# Side-chain variation in a minibinder against a viral helicase domain

The target was the SF3 helicase domain of the genome polyprotein of Theiler's murine encephalomyelitis virus: IPLASLCEKFKNRHDHSVTRPEPVVVVLRGAAGQGKSVTSQIIAQSVSKMAFGRQSVYSMPPDSEYFDGYENQFSVIMDDLGQNPDGEDFTVFCQMVSSTNFLPNMAHLERKGTPFTSSFIVATTNLPKFRPVTVAHYPAVDRRITFDFTVTAGPHCTTSNGMLDI

The starting design was an 84-residue minibinder: MIILTREHGGRRYRHSLEALRALLPSPPPPDPDREYTLDEYLAALDRFEPPEEYATEDAREMLELIKRAMRDYFRAYFAWRRRR

Folding the sequences together gives this model.
Amino acid sequence: IPLASLCEKFKNRHDHSVTRPEPVVVVLRGAAGQGKSVTSQIIAQSVSKMAFGRQSVYSMPPDSEYFDGYENQFSVIMDDLGQNPDGEDFTVFCQMVSSTNFLPNMAHLERKGTPFTSSFIVATTNLPKFRPVTVAHYPAVDRRITFDFTVTAGPHCTTSNGMLDI
Amino acid sequence: MIILTREHGGRRYRHSLEALRALLPSPPPPDPDREYTLDEYLAALDRFEPPEEYATEDAREMLELIKRAMRDYFRAYFAWRRRR
Repeated sequence: IPLASLCEKFKNRHDHSVTRPEPVVVVLRGAAGQGKSVTSQIIAQSVSKMAFGRQSVYSMPPDSEYFDGYENQFSVIMDDLGQNPDGEDFTVFCQMVSSTNFLPNMAHLERKGTPFTSSFIVATTNLPKFRPVTVAHYPAVDRRITFDFTVTAGPHCTTSNGMLDI
Repeated sequence: MIILTREHGGRRYRHSLEALRALLPSPPPPDPDREYTLDEYLAALDRFEPPEEYATEDAREMLELIKRAMRDYFRAYFAWRRRR
């Protein structure tokens, strides 16, 4: 294969992703059982369905080094952000939420070089605030968050004595 | 009912999950046998209006940011397709 043809292939795979728009990020905070997981699914699915008439959602595997199954979906769900004790989840988060090129680790050879192109990220966390060990400047994580919600299962189903409110 | 609370601009905003879902349109599915242009997708986003009962200032701000992300995604997707 001519060198010029090979150089053009590399250019074509990467030129588009050098200057990408920074994704919109929703963070859902709350204790276990407050509905973070179901809320993340509903928001990510609904946002992606708006433009395609169907869902375009990638759920990140827990603690996975690889983005197995990533196919440039519109929405990404990142569960349990801040639970990784070595802080690598925050490092990946900052790579995703950036305007610069990000090439996720891909296990399959034919998928290597796939750019990250998702525009919407929903992260869940039990943490009330982030203090990542891998990010020396704490505001770097916080400024990447577009919408920061605390999620609670509302008391609408109970009265002060615990009976259902019909 | 699930409540989402956010602090923004020195104010506290509360949204039910159902109210937020109503801001995220569920437009008719595109015809699966038809190829849509970038302009057709962008026009569909521009035509979406939230139900008035959920269209608070905070909700409108959130919706406009979501639409912007969608436009950016579509522009990138169509640029990538042309190079293939």

The site was largely hydrophobic. It comprised a helical face running from target Val38 to Phe52, a neighbouring strand bearing Phe147 and Phe149, and loops carrying Pro21, Phe74 and Ser119. The binder's first strand paired with the target backbone at Thr150 and Thr152, its first helix lay against target Thr39, Ile42 and Ile43, and its third helix reached from target Phe147 to the loops. All structures and outcomes here were computed by a predictive model, and none was measured in an assay.

## Design 1: I2T

The mutation I2T, in the binder's first strand, was predicted to weaken binding greatly. Binder Ile2 had only grazed the target around Val38 and Val151, whereas Thr2 rested against target Cys157 and Leu164 in a shifted pose. The backbone hydrogen bond of binder Ile3 moved from target Thr152 to Gly154, which suggests that the smaller, polar residue let the strand slip out of register. The starting design remained the current lead.

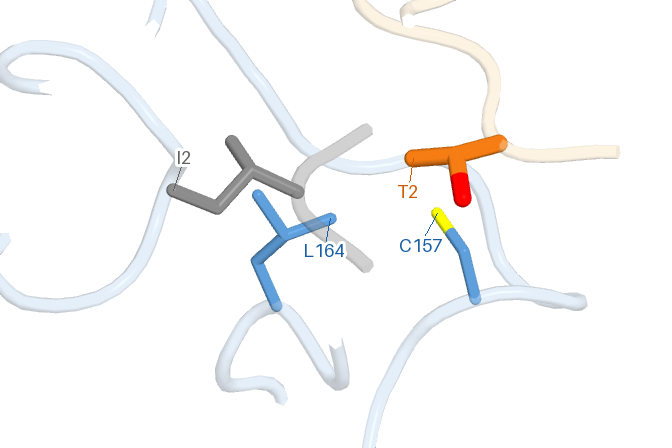
I2T with target Cys157 and Leu164, the old binder overlaid on the new pose; the old side chain is gray, the new one orange and target residues blue. Only one of the repeated predictions is pictured each time, with dashes for its possible hydrogen bonds; the text goes by what most predictions agree on, which may be fewer bonds.

## Design 2: D72M

Predicted binding was essentially unchanged by D72M in the third helix, and the mutation was not kept. Aspartate and methionine both lay against target Pro21, so this contact appeared indifferent to charge. Elsewhere, the binder's N-terminus gained contacts while its Pro25 and Pro27 left target Met50.

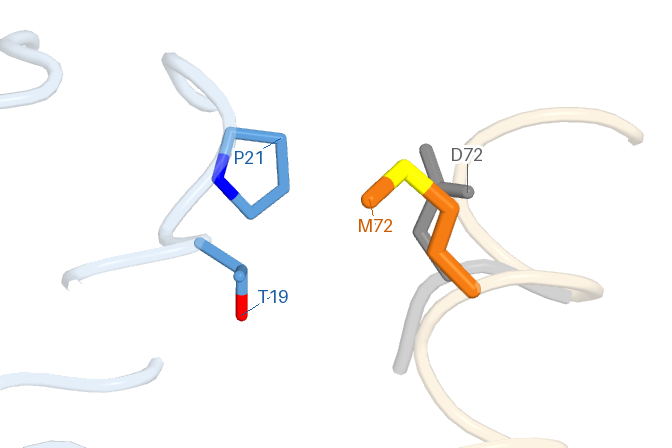
D72M with target Thr19 and Pro21.

## Design 3: Y73H

Y73H, also in the third helix, gave a slight predicted gain. The tyrosine had contacted target Phe52, Phe74 and Ser119. Histidine gave up Phe52, retained the other two and formed a hydrogen bond to Ser119. A compact polar ring may suit this spot, where a hydroxyl borders aromatic side chains. This design became the current lead.

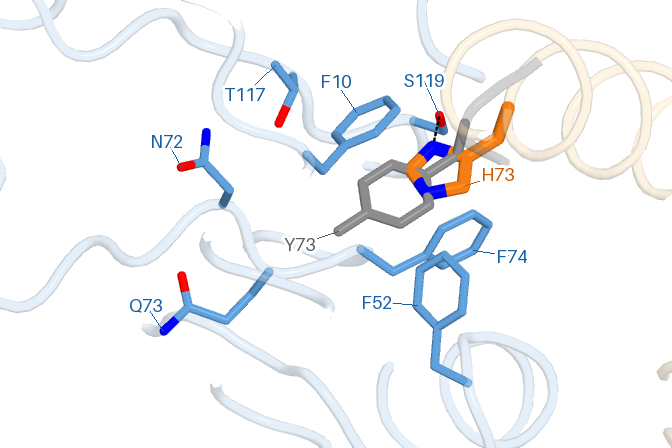
Y73H with target residues including Phe52, Phe74 and Ser119.

## Design 4: L17H + A76M

The pair L17H + A76M was predicted to be tolerated, without advantage. In the first helix, binder His17 preserved the leucine's contacts with target Thr39 and Ile42 and added a hydrogen bond to Thr39. In the third, Met76 reached target Arg20, Pro21 and Thr117, where alanine had made no lasting contact. These additions may have been offset by losses, including that between binder Leu20 and target Phe149. Neither mutation was carried forward.

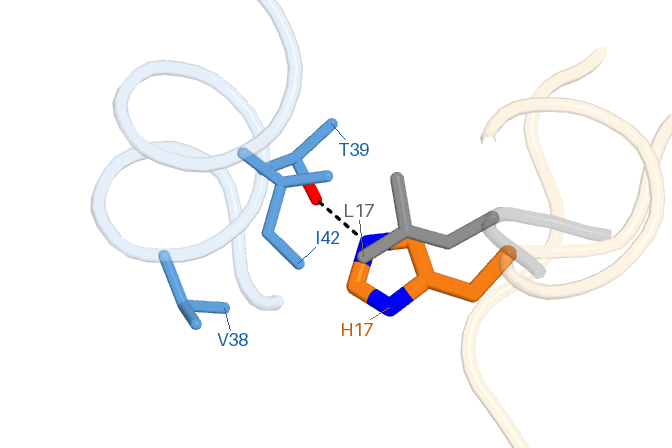
L17H with target Val38, Thr39 and Ile42.

## Design 5: I3L + L4I

With I3L + L4I, the binder was far less likely to bind, by the model, and the current lead stood. The backbone at binder position 3 bonded to target Gly154 instead of Thr152, and position 4 exchanged target Thr39 and Phe149 for Val151. Binder Thr5 also changed backbone partner, from target Thr150 to Val151. Because both mutations only move a side-chain branch, the strand's register seemed to depend on shape as well as hydrophobicity.

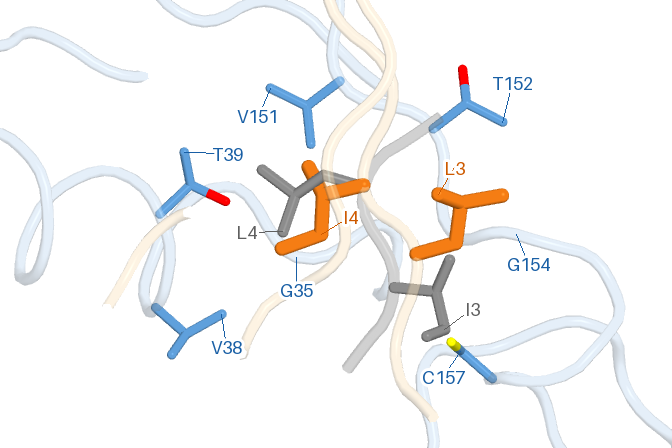
I3L and L4I with target residues including Thr39, Val151, Thr152 and Gly154, the old binder overlaid on the new pose.

## Design 6: I3K + Y77R

A large predicted loss followed I3K + Y77R, and both were discarded. Binder Lys3 maintained the backbone bond to target Thr152. In the third helix, Arg77 replaced the tyrosine's contact with target Phe10 by one with Pro21, and hydrogen-bonded to target Ser119 and the Thr117 backbone. However, the pose moved, and binder Leu4 and Leu17 both lost target Thr39, with Leu17 also leaving Ile42. The new polar bonds apparently did not make up for this packing, although the responsible mutation was not isolated.

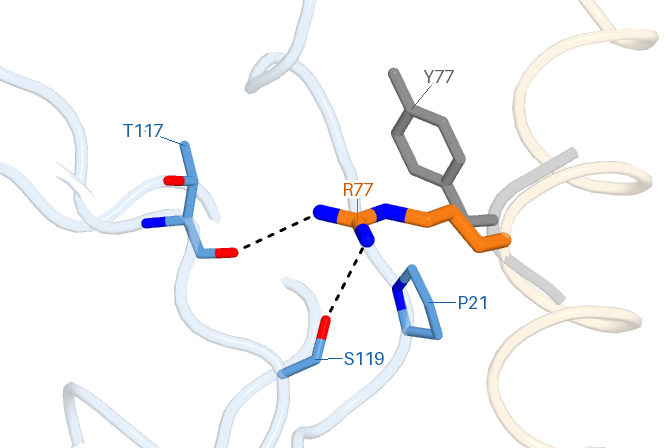
Y77R with target Pro21, Thr117 and Ser119, the old binder overlaid on the new pose.

## Design 7: S26Q + M70F

S26Q + M70F was predicted to strengthen binding. In a binder loop, Ser26 had brushed target Met50, while Gln26 had no consistent partner. In the third helix, Phe70 retained the methionine's contacts with target Val47 and Met50 and met Phe120 in place of Phe74. As the pose adjusted, binder Leu17 reached target Ile43 and binder Arg21 hydrogen-bonded to target Ser46. An aromatic ring plausibly fitted this hydrophobic patch better, but the mutations were not tested separately. Both entered the current lead, alongside Y73H.

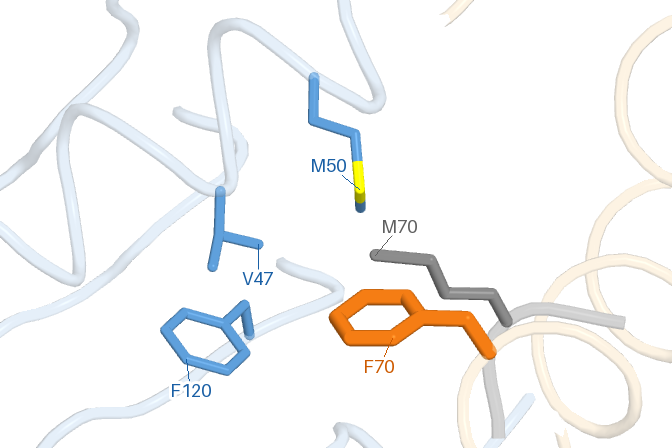
M70F with target Val47, Met50 and Phe120, the old binder overlaid on the new pose.

## Design 8: Y41L

Y41L, in the second helix, left predicted binding about the same and was not retained. Binder Tyr41 had leaned on target Ala51 and hydrogen-bonded to its backbone, whereas leucine, shorter and without a hydroxyl, scarcely reached it. Either that bond contributed little, or new contacts, such as binder Pro30 against target Phe52, compensated.

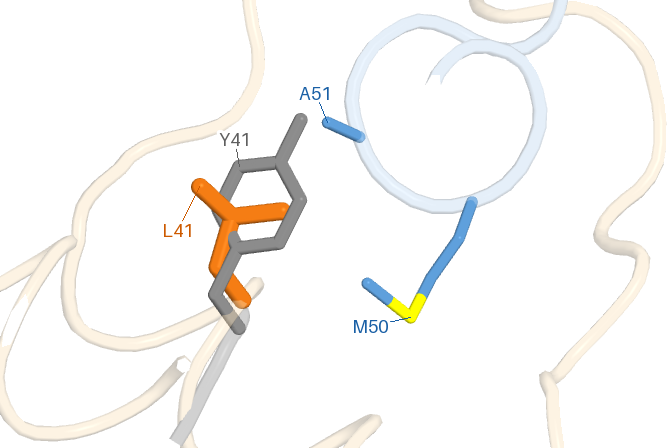
Y41L with target Met50 and Ala51.

## Design 9: P29I + M62L + Y77W

The combination P29I + M62L + Y77W was predicted to be neutral. Binder loop position 29 had no stable target contact before or after. In the third helix, Leu62 sat against target Phe147 and Phe149 as methionine had, and Trp77 took over the tyrosine's contact with target Pro21. Similar chemistry against the same partners was consistent with the result. The current lead did not change.

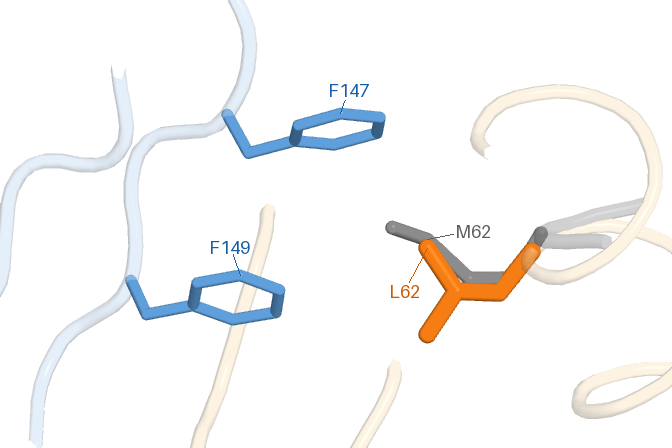
M62L with target Phe147 and Phe149.

## Design 10: T5V + Y77W

Predicted binding was weaker with T5V + Y77W, which was set aside. Binder Val5 preserved the backbone bond to target Thr150, and position 77 still met target Pro21, so the local contacts did not explain the loss. Since Y77W had been tolerated in design 9, removal of the threonine hydroxyl was the likelier cause, though an unproven one.

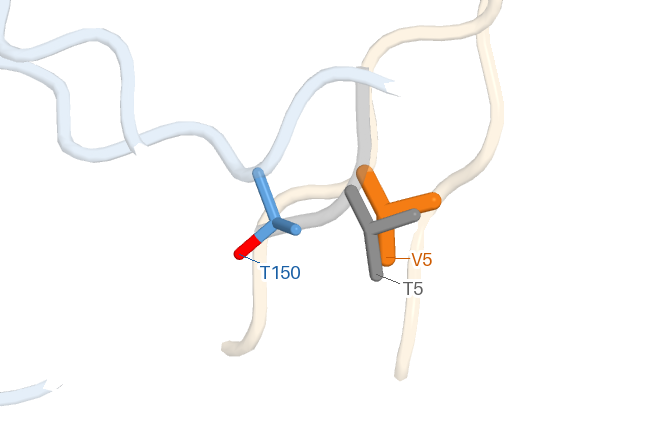
T5V with target Thr150.

## Design 11: M62F + L65Y + F74V

Together, the third-helix mutations M62F + L65Y + F74V made no appreciable difference to predicted binding. Binder Phe62 stayed on target Phe147 and Phe149, Tyr65 added target Val24 and Thr146 to the leucine's contact with Phe147, and position 74 moved from target Ala51 to Phe52. The larger rings were accommodated, but the first helix lost contacts in the altered pose, perhaps cancelling any benefit. None was kept.

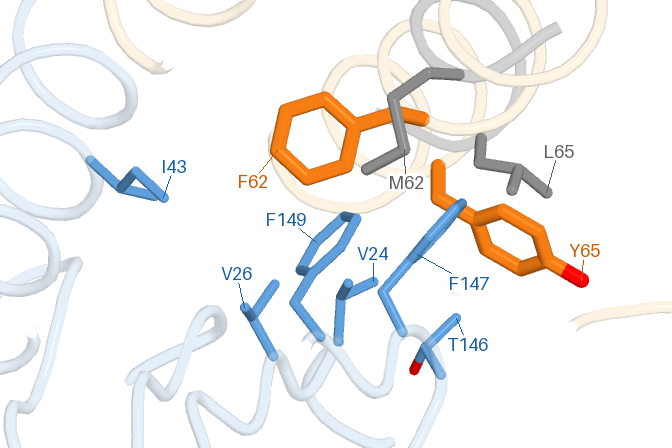
M62F and L65Y with target residues including Val24, Thr146, Phe147 and Phe149, the old binder overlaid on the new pose.

## Design 12: T5P + W80H

T5P + W80H was predicted to be severely damaging and was rejected. In the current lead, binder Thr5 paired with target Thr150, and binder Trp80 covered target Val18 to Pro21 and Thr117. The mutant could not be placed reliably, so its contacts were unknown. Proline lacks an amide hydrogen and fits poorly in strands, making disrupted pairing a reasonable inference, although W80H may have contributed.

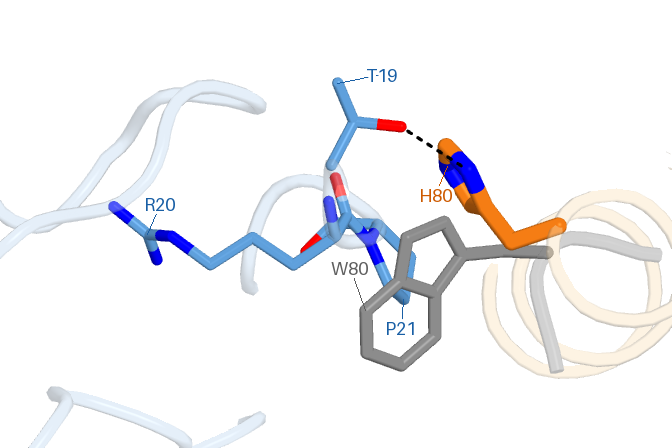
W80H with target Thr19, Arg20 and Pro21, the old binder overlaid on the new pose.

## Design 13: I66L

By the model, I66L in the third helix made the design less likely to bind. Binder Leu66 settled against target Phe147, which isoleucine had only skimmed. Elsewhere, binder Leu17 lost target Ile43 and binder Arg21 lost its bond to target Ser46, but both losses had also occurred in neutral designs, leaving the cause unclear. The current lead was unchanged.

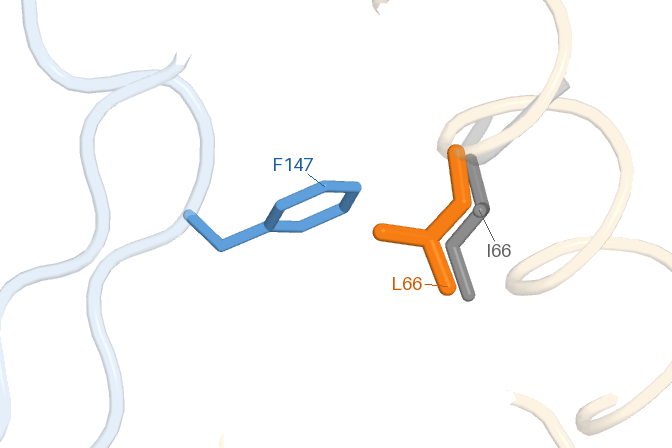
I66L with target Phe147.

## Design 14: I66Y + F74Y + W80A

Predicted binding was stronger with I66Y + F74Y + W80A, all in the third helix. Binder position 66 traded its marginal contact with target Phe147 for packing against Met50, and Tyr74 added target Phe52 to the existing contact with Ala51. Ala80 relinquished the tryptophan's contacts around target Pro21. In the shifted pose, binder Phe70 gained target Phe74 and binder Tyr77 gained target Phe52. The helix may thus have engaged the aromatic patch more fully, though no single mutation could be credited. All three joined the current lead.

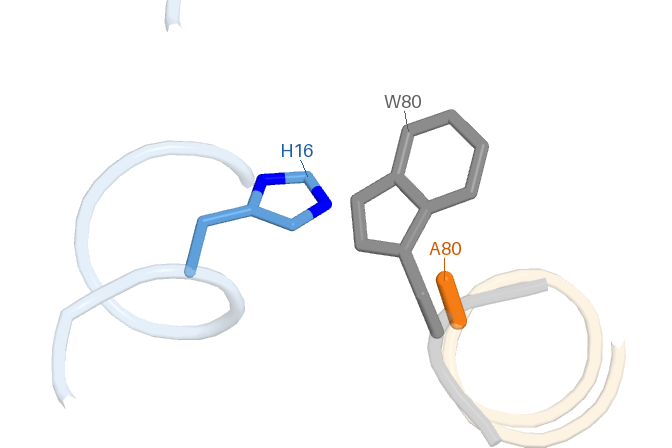
W80A with target His16, the old binder overlaid on the new pose.

## Design 15: P29I + A80W

P29I + A80W produced a predicted loss and was not adopted. Binder Ile29, like the proline, made no persistent target contact. Unlike alanine, Trp80 reached the target, now at Asn72, while binder Leu17 lost target Thr39 and Ile43 and binder Leu20 lost target Phe149. Bulk at position 80 may have unseated the first helix, but an effect of P29I could not be excluded.

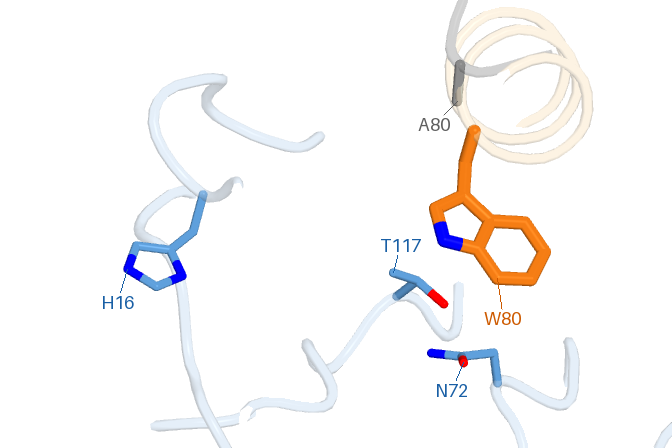
A80W with target His16, Asn72 and Thr117.

## The final design and what the target favors

Design 14 was the best overall, with a confidently modelled interface and far stronger predicted binding than the start. It carried S26Q + I66Y + M70F + Y73H + F74Y + W80A: MIILTREHGGRRYRHSLEALRALLPQPPPPDPDREYTLDEYLAALDRFEPPEEYATEDAREMLELYKRAFRDHYRAYFAARRRR

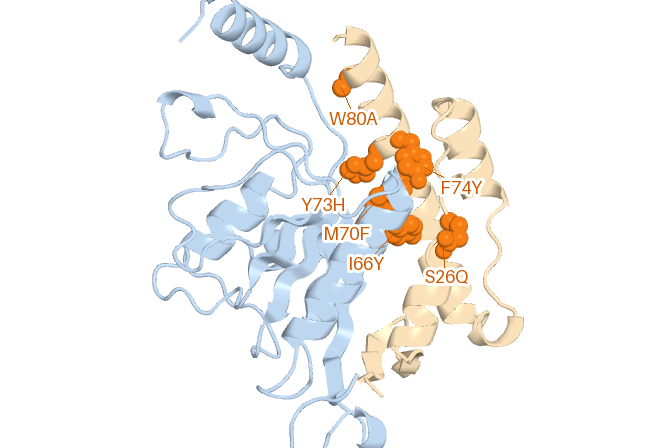
The final complex, with the target pale blue, the binder pale orange and side chains that differ from the start as orange spheres.

The predictions favored a binder strand held in register, with positions 1, 3 and 5 bonded through the backbone to target Gly154, Thr152 and Thr150. Every design that altered binder Ile2, Ile3, Leu4 or Thr5 fared worse, even when the change was conservative. Beside the strand, binder Leu17, Leu20 and Leu24 supplied nonpolar packing against the target helix and Phe149, while position 62 accepted methionine, leucine or phenylalanine against target Phe147 and Phe149.

Along the third helix, the predictions favored a combination of aromatic residues at binder positions 66, 70 and 74, facing target Val47, Met50, Phe52 and Phe120, with a histidine at 73 to bond with target Ser119 and, in that setting, a small residue at 80. They argued against disturbing the strand, especially with proline, against leucine at 66, and against adding peripheral contacts at the expense of the central hydrophobic packing.